How does a small protein grip a surface where aromatic rings sit among arginines and histidines? It faces the problem of covering greasy side chains while satisfying charged and polar neighbours that would otherwise be in water. Here that surface belongs to a PRC-barrel domain-containing protein from Bacillus, and its partner is a 72-residue minibinder.

Target sequence: MRTCNELEGLNVYDKQSSLLLGMVTDICFSQEGTCLGFIMEEKRRFYHHRSLLPLPAVTDITTDGVYVDFTEFKPMHIPKQALSYDQLKQKMVKNGSGETLGMLEDVYFSSDSGIIVAYELSDGFFADLSGDKKQVQSSGEPLEIGRNTIVLNE

Starting binder: MKEEIIERLVEELRRLGDFRFLQVRRVGPDRYDISIKPADPNVFDVLNVENITAEELIELLRDLIKDFKEEQ

In silico complex, binder last:
């Protein structure tokens, strides 16, 4: 089980050569809330290139970094309809009855399947100062994602 | 001629990608500005590079072409 916050900022290394390829700067989700993989930035002389590391290409996740094997799965364009963790963090989280549950602080997911296991929420701005956070288990139902909201069904 | 190379690389890049704009302007002797906005912001948002040489512009265009070609 992994969290989005522990992945951000990790270096990405090629498994076979140990070459540094880039850095994880975001995590990519489907509209249904499944992790598709990691967004890697690679530095070029005049810009940063962003690509999607598909989850099946990830062989190991350690405190030292993320290791990838590109034999079968290669970096991809980020899908147009995909959602990033940074986008999800900008949204208010509500339950199915419309009650506000809080703001998204972290997402827990299986690195093998991409399935979300739990959400870490805060009550809002002042929760950061108090340190109050709560964990909500995923129901397994697809997320309803709007412009400003995430609805957790069930 | 470097300007002919630049023109060909810009044409190649336009074929590989979808851009809201891709503009190259000569702003002095061996000095260029380039502005690029892809239609898909997931590629990158906007790139503005000013007052670079033809050689630097060619390098930039070749990096972009390589990145667009090598992704699935």
């Amino acid at each position: 089980m992994r969290t989005c916050n522990e992945l951000e900022g990790l270096n990405v290394y090629d498994k076979q050569s140990s070459l540094l390829l880039g850095m994880v700067t975001d995590i990519c989700f489907s509209q249904e809330g499944t992790c598709l993989g990691f967004i890697m930035e690679e530095k070029r002389r005049f810009y940063h290139h962003r690509s999607l590391l598909p989850l099946p290409a990830v062989t190991d996740i350690t405190t030292d970094g993320v290791y990838v094997d590109f034999t079968e799965f290669k970096p991809m364009h980020i899908p147009k309809q995909a959602l990033s963790y940074d986008q999800l963090k900008q949204k208010m989280v509500k339950n199915g009855s419309g009650e506000t549950l809080g703001m998204l602080e972290d997402v827990y997911f299986s690195s093998d399947s991409g399935i979300i296991v739990a959400y870490e929420l805060s009550d809002g701005f002042f929760a950061d100062l108090s340190g109050d956070k709560k964990q909500v288990q995923s129901s397994g139902e697809p997320l309803e994602i709007g412009r400003n909201t995430i609805v957790l069904n069930e | 001629m470097k300007e002919e190379i630049i023109e060909r690389l810009v044409e190649e890049l336009r074929r590989l990608g979808d851009f809201r704009f891709l503009q190259v302007r000569r702003v002095g002797p061996d000095r260029y500005d380039i502005s690029i906005k892809p239609a898909d912001p997931n590629v990158f948002d906007v790139l503005n590079v000013e007052n670079i040489t033809a050689e630097e512009l060619i390098e930039l265009l070749r990096d972009l072409i390589k990145d667009f070609k090598e992704e699935q």

Nothing here is measured in a lab: all structures and outcomes are computed. Each round modifies the baseline, the best design so far.

Does changing N to Y at position 42, D to I at 63 and D to T at 67 make the association less stable?

Yes, it is predicted to be far less stable. In the baseline, binder loop residue N42 meets target I78 and P79, helix residues D63 and D67 hydrogen-bond to target Y47, and D67 pairs with target R44. The variant cannot be placed reliably, and no single substitution can be blamed.

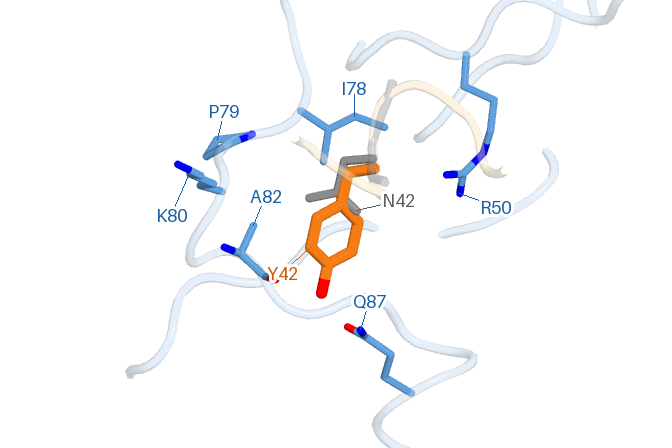
N to Y at position 42 is laid onto the earlier pose near target I78 and P79, with the old side chain gray, the new orange and target residues blue. These views use one predicted model apiece and draw its polar contacts as dashes; only those that persist from model to model count as bonds in the text.

Would a variant with V to L at position 49 outcompete the baseline?

Plausibly not; they look evenly matched in the prediction. Either strand residue rests against target F46, so the extra carbon seems to add little. V49 stays.

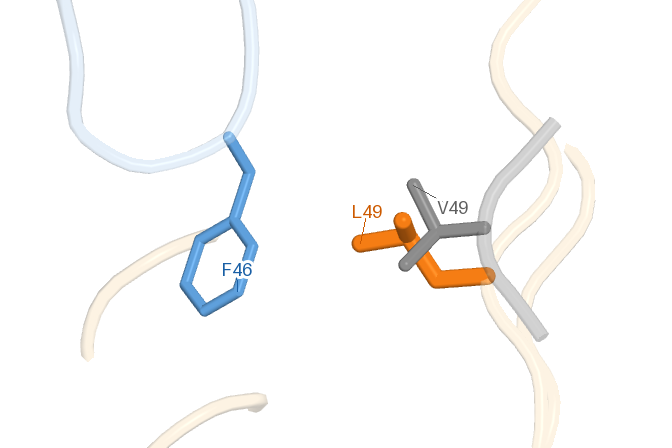
V to L at position 49, beside target F46.

Would ordering E to N at position 56 with L to D at 60 give me a better binder?

No, a far worse one is predicted, with no dependable pose. Both original residues, on the second helix, cover target F46, and E56 forms a salt bridge with target R45. Losing that pairing and putting a charge against the ring could both hurt.

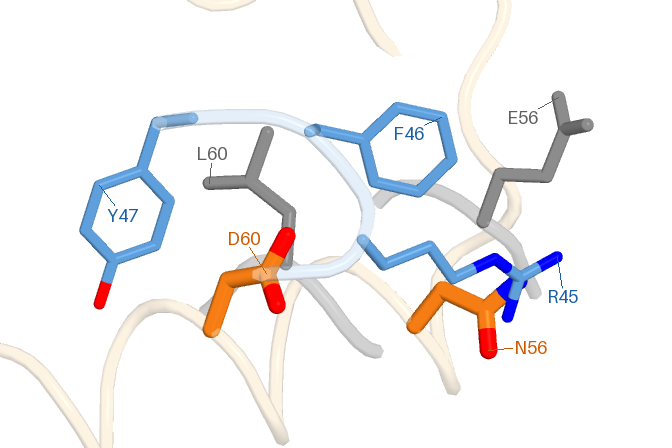
E to N at position 56 and L to D at 60, with target R45, F46 and Y47.

Does D to Q at position 63 make the association less stable?

No, computed stability is about the same. Glutamine keeps the backbone hydrogen bond and packing with target Y47 and also reaches target R44, to no evident benefit. The baseline stands.

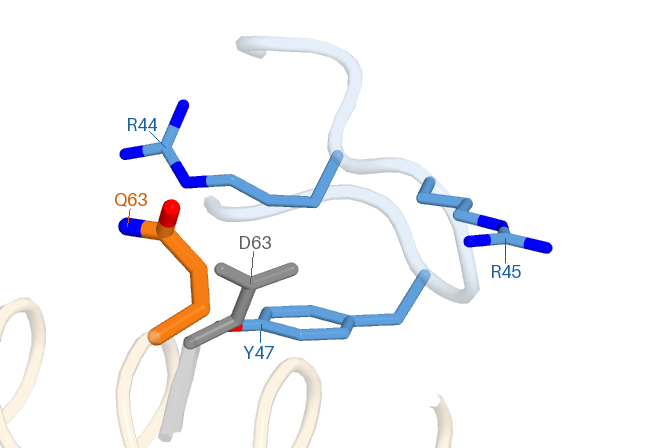
D to Q at position 63, with target R44, R45 and Y47.

Would E to D at position 56 with F to Y at 68 outcompete the baseline?

Yes, the prediction suggests so, and both are carried forward. The shorter acid still engages target R45 and F46, while Y68, on the same helix, grazes target H77 where phenylalanine had no lasting contact. The binder's loop also gains hydrogen bonds from P41 and V43 to target R50, which may help, though neither substitution can be credited alone.

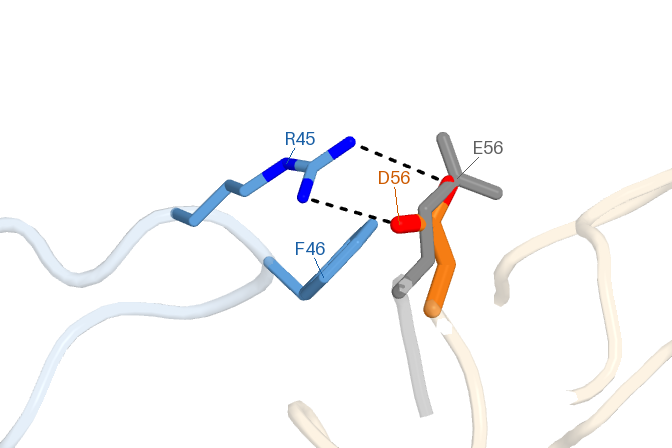
E to D at position 56, beside target R45 and F46.

Would ordering D to H at position 40, D to Q at 63 and E to L at 71 improve my binder?

Yes, a better binder is expected, and all three join the baseline. Near the binder's tail, E71 had no settled partner, whereas L71 nestles among target H49, S51, P75, M76 and H77. Loop residue D40 only brushed target K80; H40 lies against it and hydrogen-bonds to the target's I78 backbone. Q63 again reaches target R44, but was neutral alone, so the other two are likelier sources of the gain.

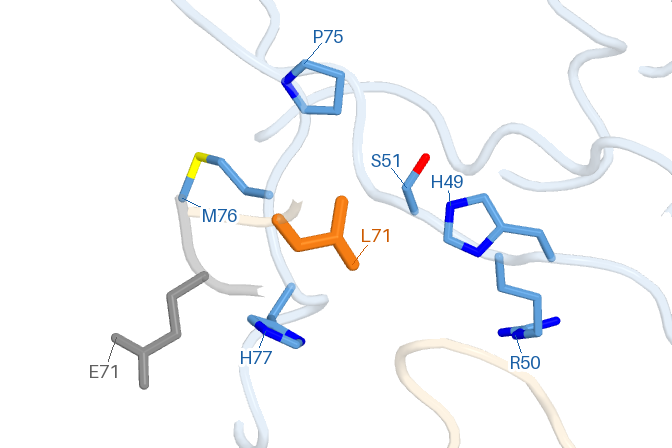
E to L at position 71, among target H49, S51, P75, M76 and H77.

Does D to Q at position 56 with L to N at 60 destabilize the association?

Yes, greatly, in the model. Both positions still touch target F46, but the salt bridge from 56 to target R45 is gone, and a polar amide is probably a poorer cover for the ring than leucine.

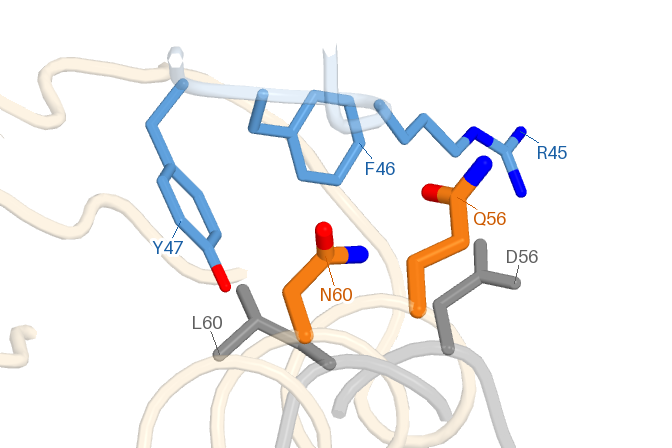
D to Q at position 56 and L to N at 60, with target R45, F46 and Y47.

Would P to Y at position 41 win the target from the baseline?

Plausibly not; the prediction is a draw, and proline stays. Tyrosine trades this loop position's backbone hydrogen bond to target R50 for a bond to target D26 and packing against I39, R50 and I78. Binder N42 loses its hold on target H77 and I78, perhaps cancelling the gain.

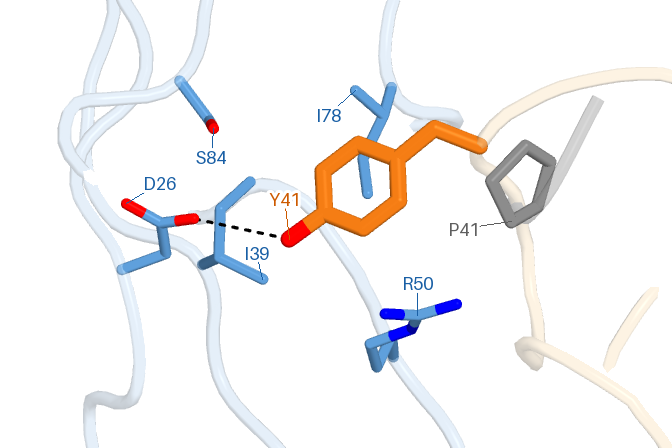
P to Y at position 41, with target D26, I39, R50 and I78.

Would ordering D to Q at position 67 give me a better binder?

No, an equivalent one is predicted, so D67 remains. Glutamine gives up the salt bridge to target R44 and the hydrogen bond to Y47, and only skims target H49 and H77. The pose shifts and binder E70 bonds to target H77, which may compensate.

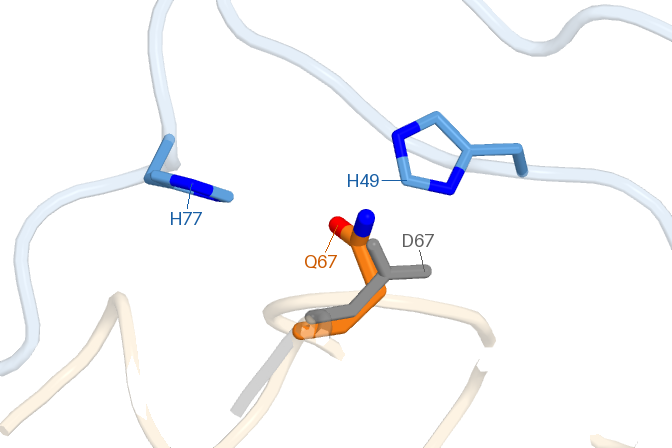
D to Q at position 67 near target H49 and H77, with the old binder laid onto the new pose.

Does L to F at position 60 make the association less stable?

Yes, predicted stability falls sharply. Phenylalanine keeps leucine's contact with target F46 and adds Y47, while binder L71 loses target S51. These contacts do not explain so large a drop; the rigid ring may fit poorly.

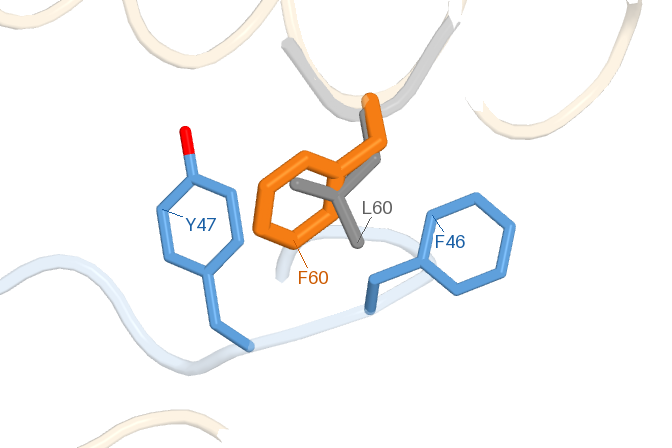
L to F at position 60, beside target F46 and Y47.

Would N to G at position 42 with F to I at 44 outcompete the baseline?

Probably not; they are modelled as evenly matched, and neither substitution is kept. Isoleucine takes over phenylalanine's contact with target Y47. Glycine loses asparagine's close packing on target H77 and I78 and its bond to the I78 backbone, which the loop apparently tolerates in this combination.

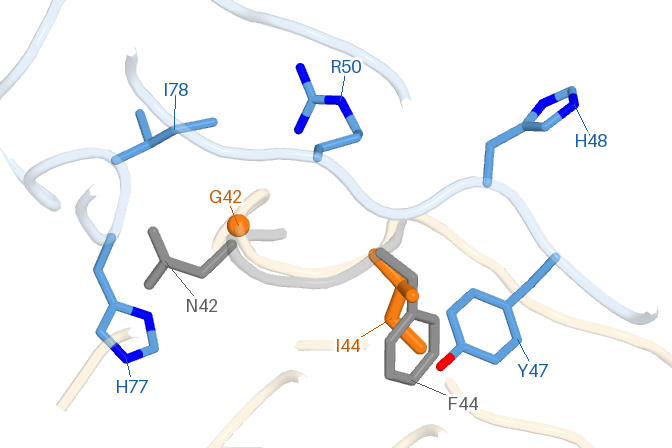
N to G at position 42 and F to I at 44, with target Y47, R50, H77 and I78.

Would ordering N to D at position 42 give me a better binder?

Yes, a better one is predicted, and it becomes the baseline. Aspartate preserves asparagine's contacts and adds a hydrogen bond to target H77. A carboxylate of nearly the same shape plausibly makes a stronger partner for that histidine.

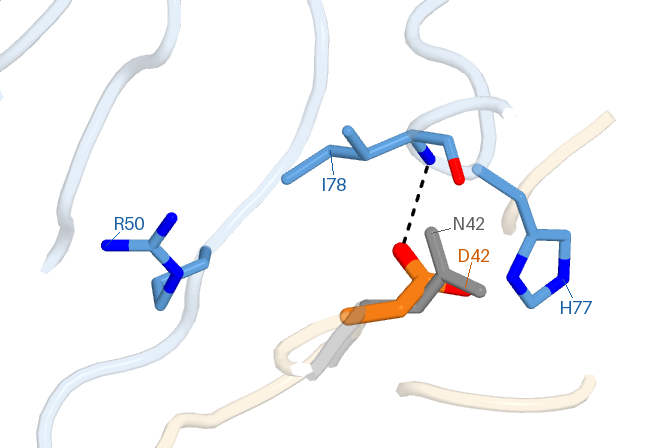
N to D at position 42, with target R50, H77 and I78.

Does L to G at position 47 make the association less stable?

Yes, computed stability drops. The binder's leucine leans on target Y47, which glycine cannot reach. Glycine may also loosen the strand it sits in.

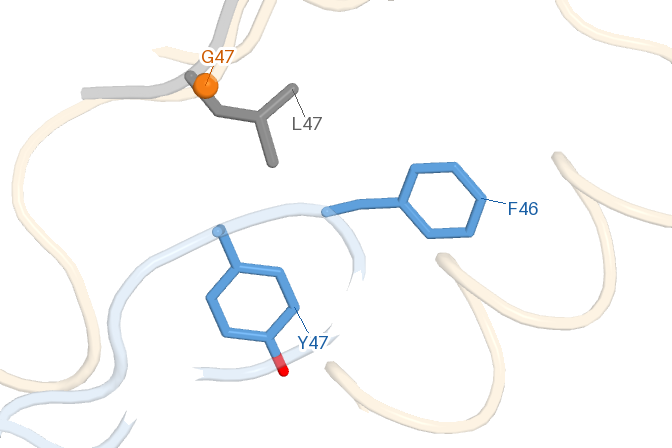
L to G at binder position 47, near target F46 and Y47.

Would H to Q at position 40 outcompete the baseline?

No, it is expected to lose. Glutamine still lies against target K80 but lacks histidine's hydrogen bond to the target's I78 backbone, suggesting that this bond matters.

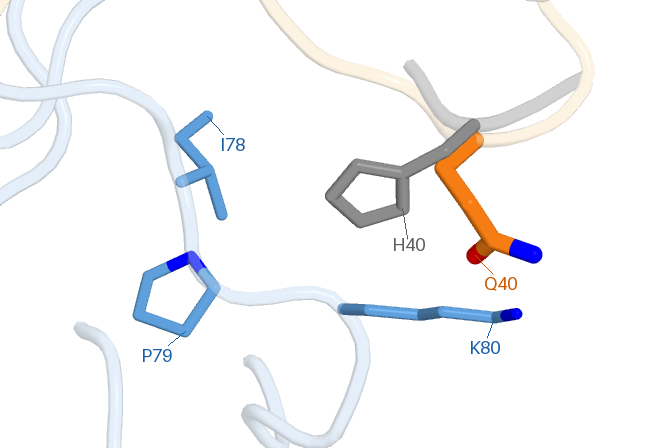
H to Q at position 40, with target I78, P79 and K80.

Would ordering D to H at position 67 improve my binder?

No, the predicted binder is worse. Histidine keeps contact with target H49 but not the bonds to R44 and Y47, and binder D42 lets go of target H77. Glutamine shed the R44 and Y47 bonds harmlessly on an earlier baseline, so the cost may lie in the disturbed loop.

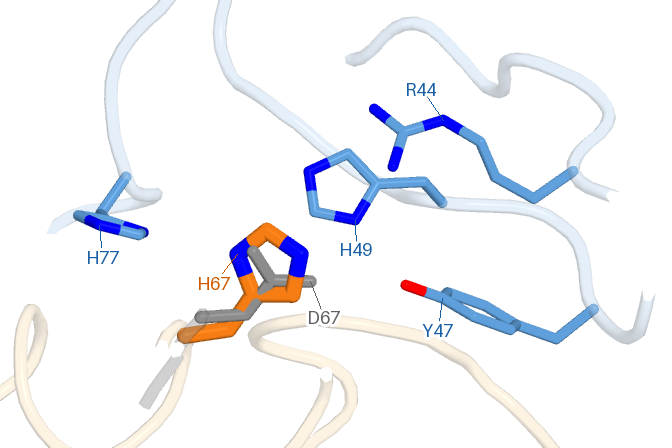
D to H at position 67 near target R44, Y47, H49 and H77, with the old binder laid onto the new pose.

Does P to A at position 41 with V to E at 43 destabilize the association?

Yes, the modelled association is less stable. Alanine loses proline's backbone bond to target R50. Glutamate keeps valine's backbone bonds but not its packing on target H49, and bonds to target H77 while binder D42 loses that partner. Either substitution could be responsible.

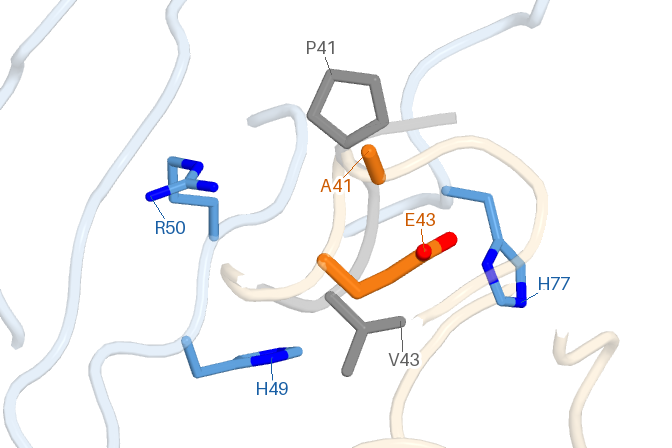
P to A at position 41 and V to E at 43, with target H49, R50 and H77.

Would I to S at position 52 with Q to M at 63 outcompete the baseline?

No, it is predicted to lose heavily. Serine drops the strand's faint contact with target F46, and methionine turns to that ring, abandoning glutamine's contacts with target R44 and Y47. Losing isoleucine might also weaken the binder's fold, but the effects cannot be separated.

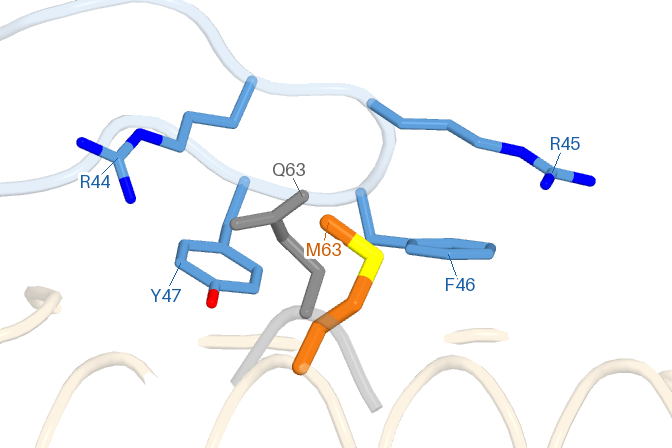
Q to M at position 63, with target R44, R45, F46 and Y47.

Which design comes out best?

It carries H40, D42, D56, Q63, Y68 and L71, and is predicted to bind far better than the start, with a confidently modelled interface.

Final binder: MKEEIIERLVEELRRLGDFRFLQVRRVGPDRYDISIKPAHPDVFDVLNVENITAEDLIELLRQLIKDYKELQ

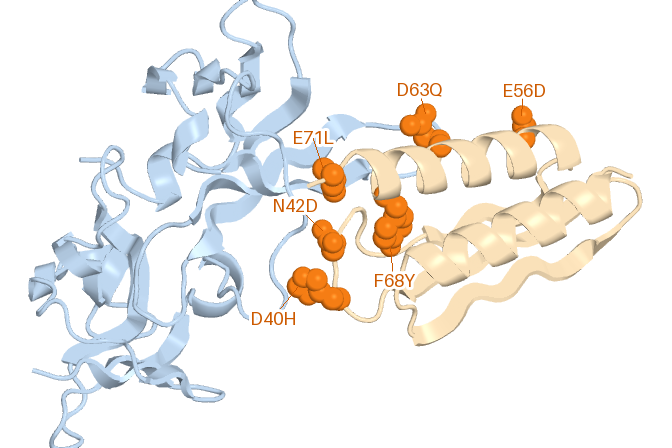
The final complex shows the target in pale blue and the binder in pale orange, with side chains that differ from the start as orange spheres.

What does this target want from a binder?

The predictions favor aliphatic cover for target F46 and Y47, supplied by binder L47, V49, L60 and L64. Around it, acids at binder 56 and 59 pair with target R45, while Q63 and D67 meet target R44 and Y47. Leucine at 49, aspartate at 63 and glutamine at 67 each look comparable where tested.

Along target H49, R50 and P75 to K80, they favor a binder loop with histidine at 40, aspartate at 42 and backbone hydrogen bonds from P41 and V43. Leucine at 71 adds packing there, although its benefit is never isolated.

They disfavor phenylalanine at binder position 60, glycine at 47, glutamine at 40 and histidine at 67. Combinations that make 60 polar also fare badly, as does serine at 52 with methionine at 63. Extra contacts alone do not promise better predicted binding, since a new side chain can cost its neighbours theirs.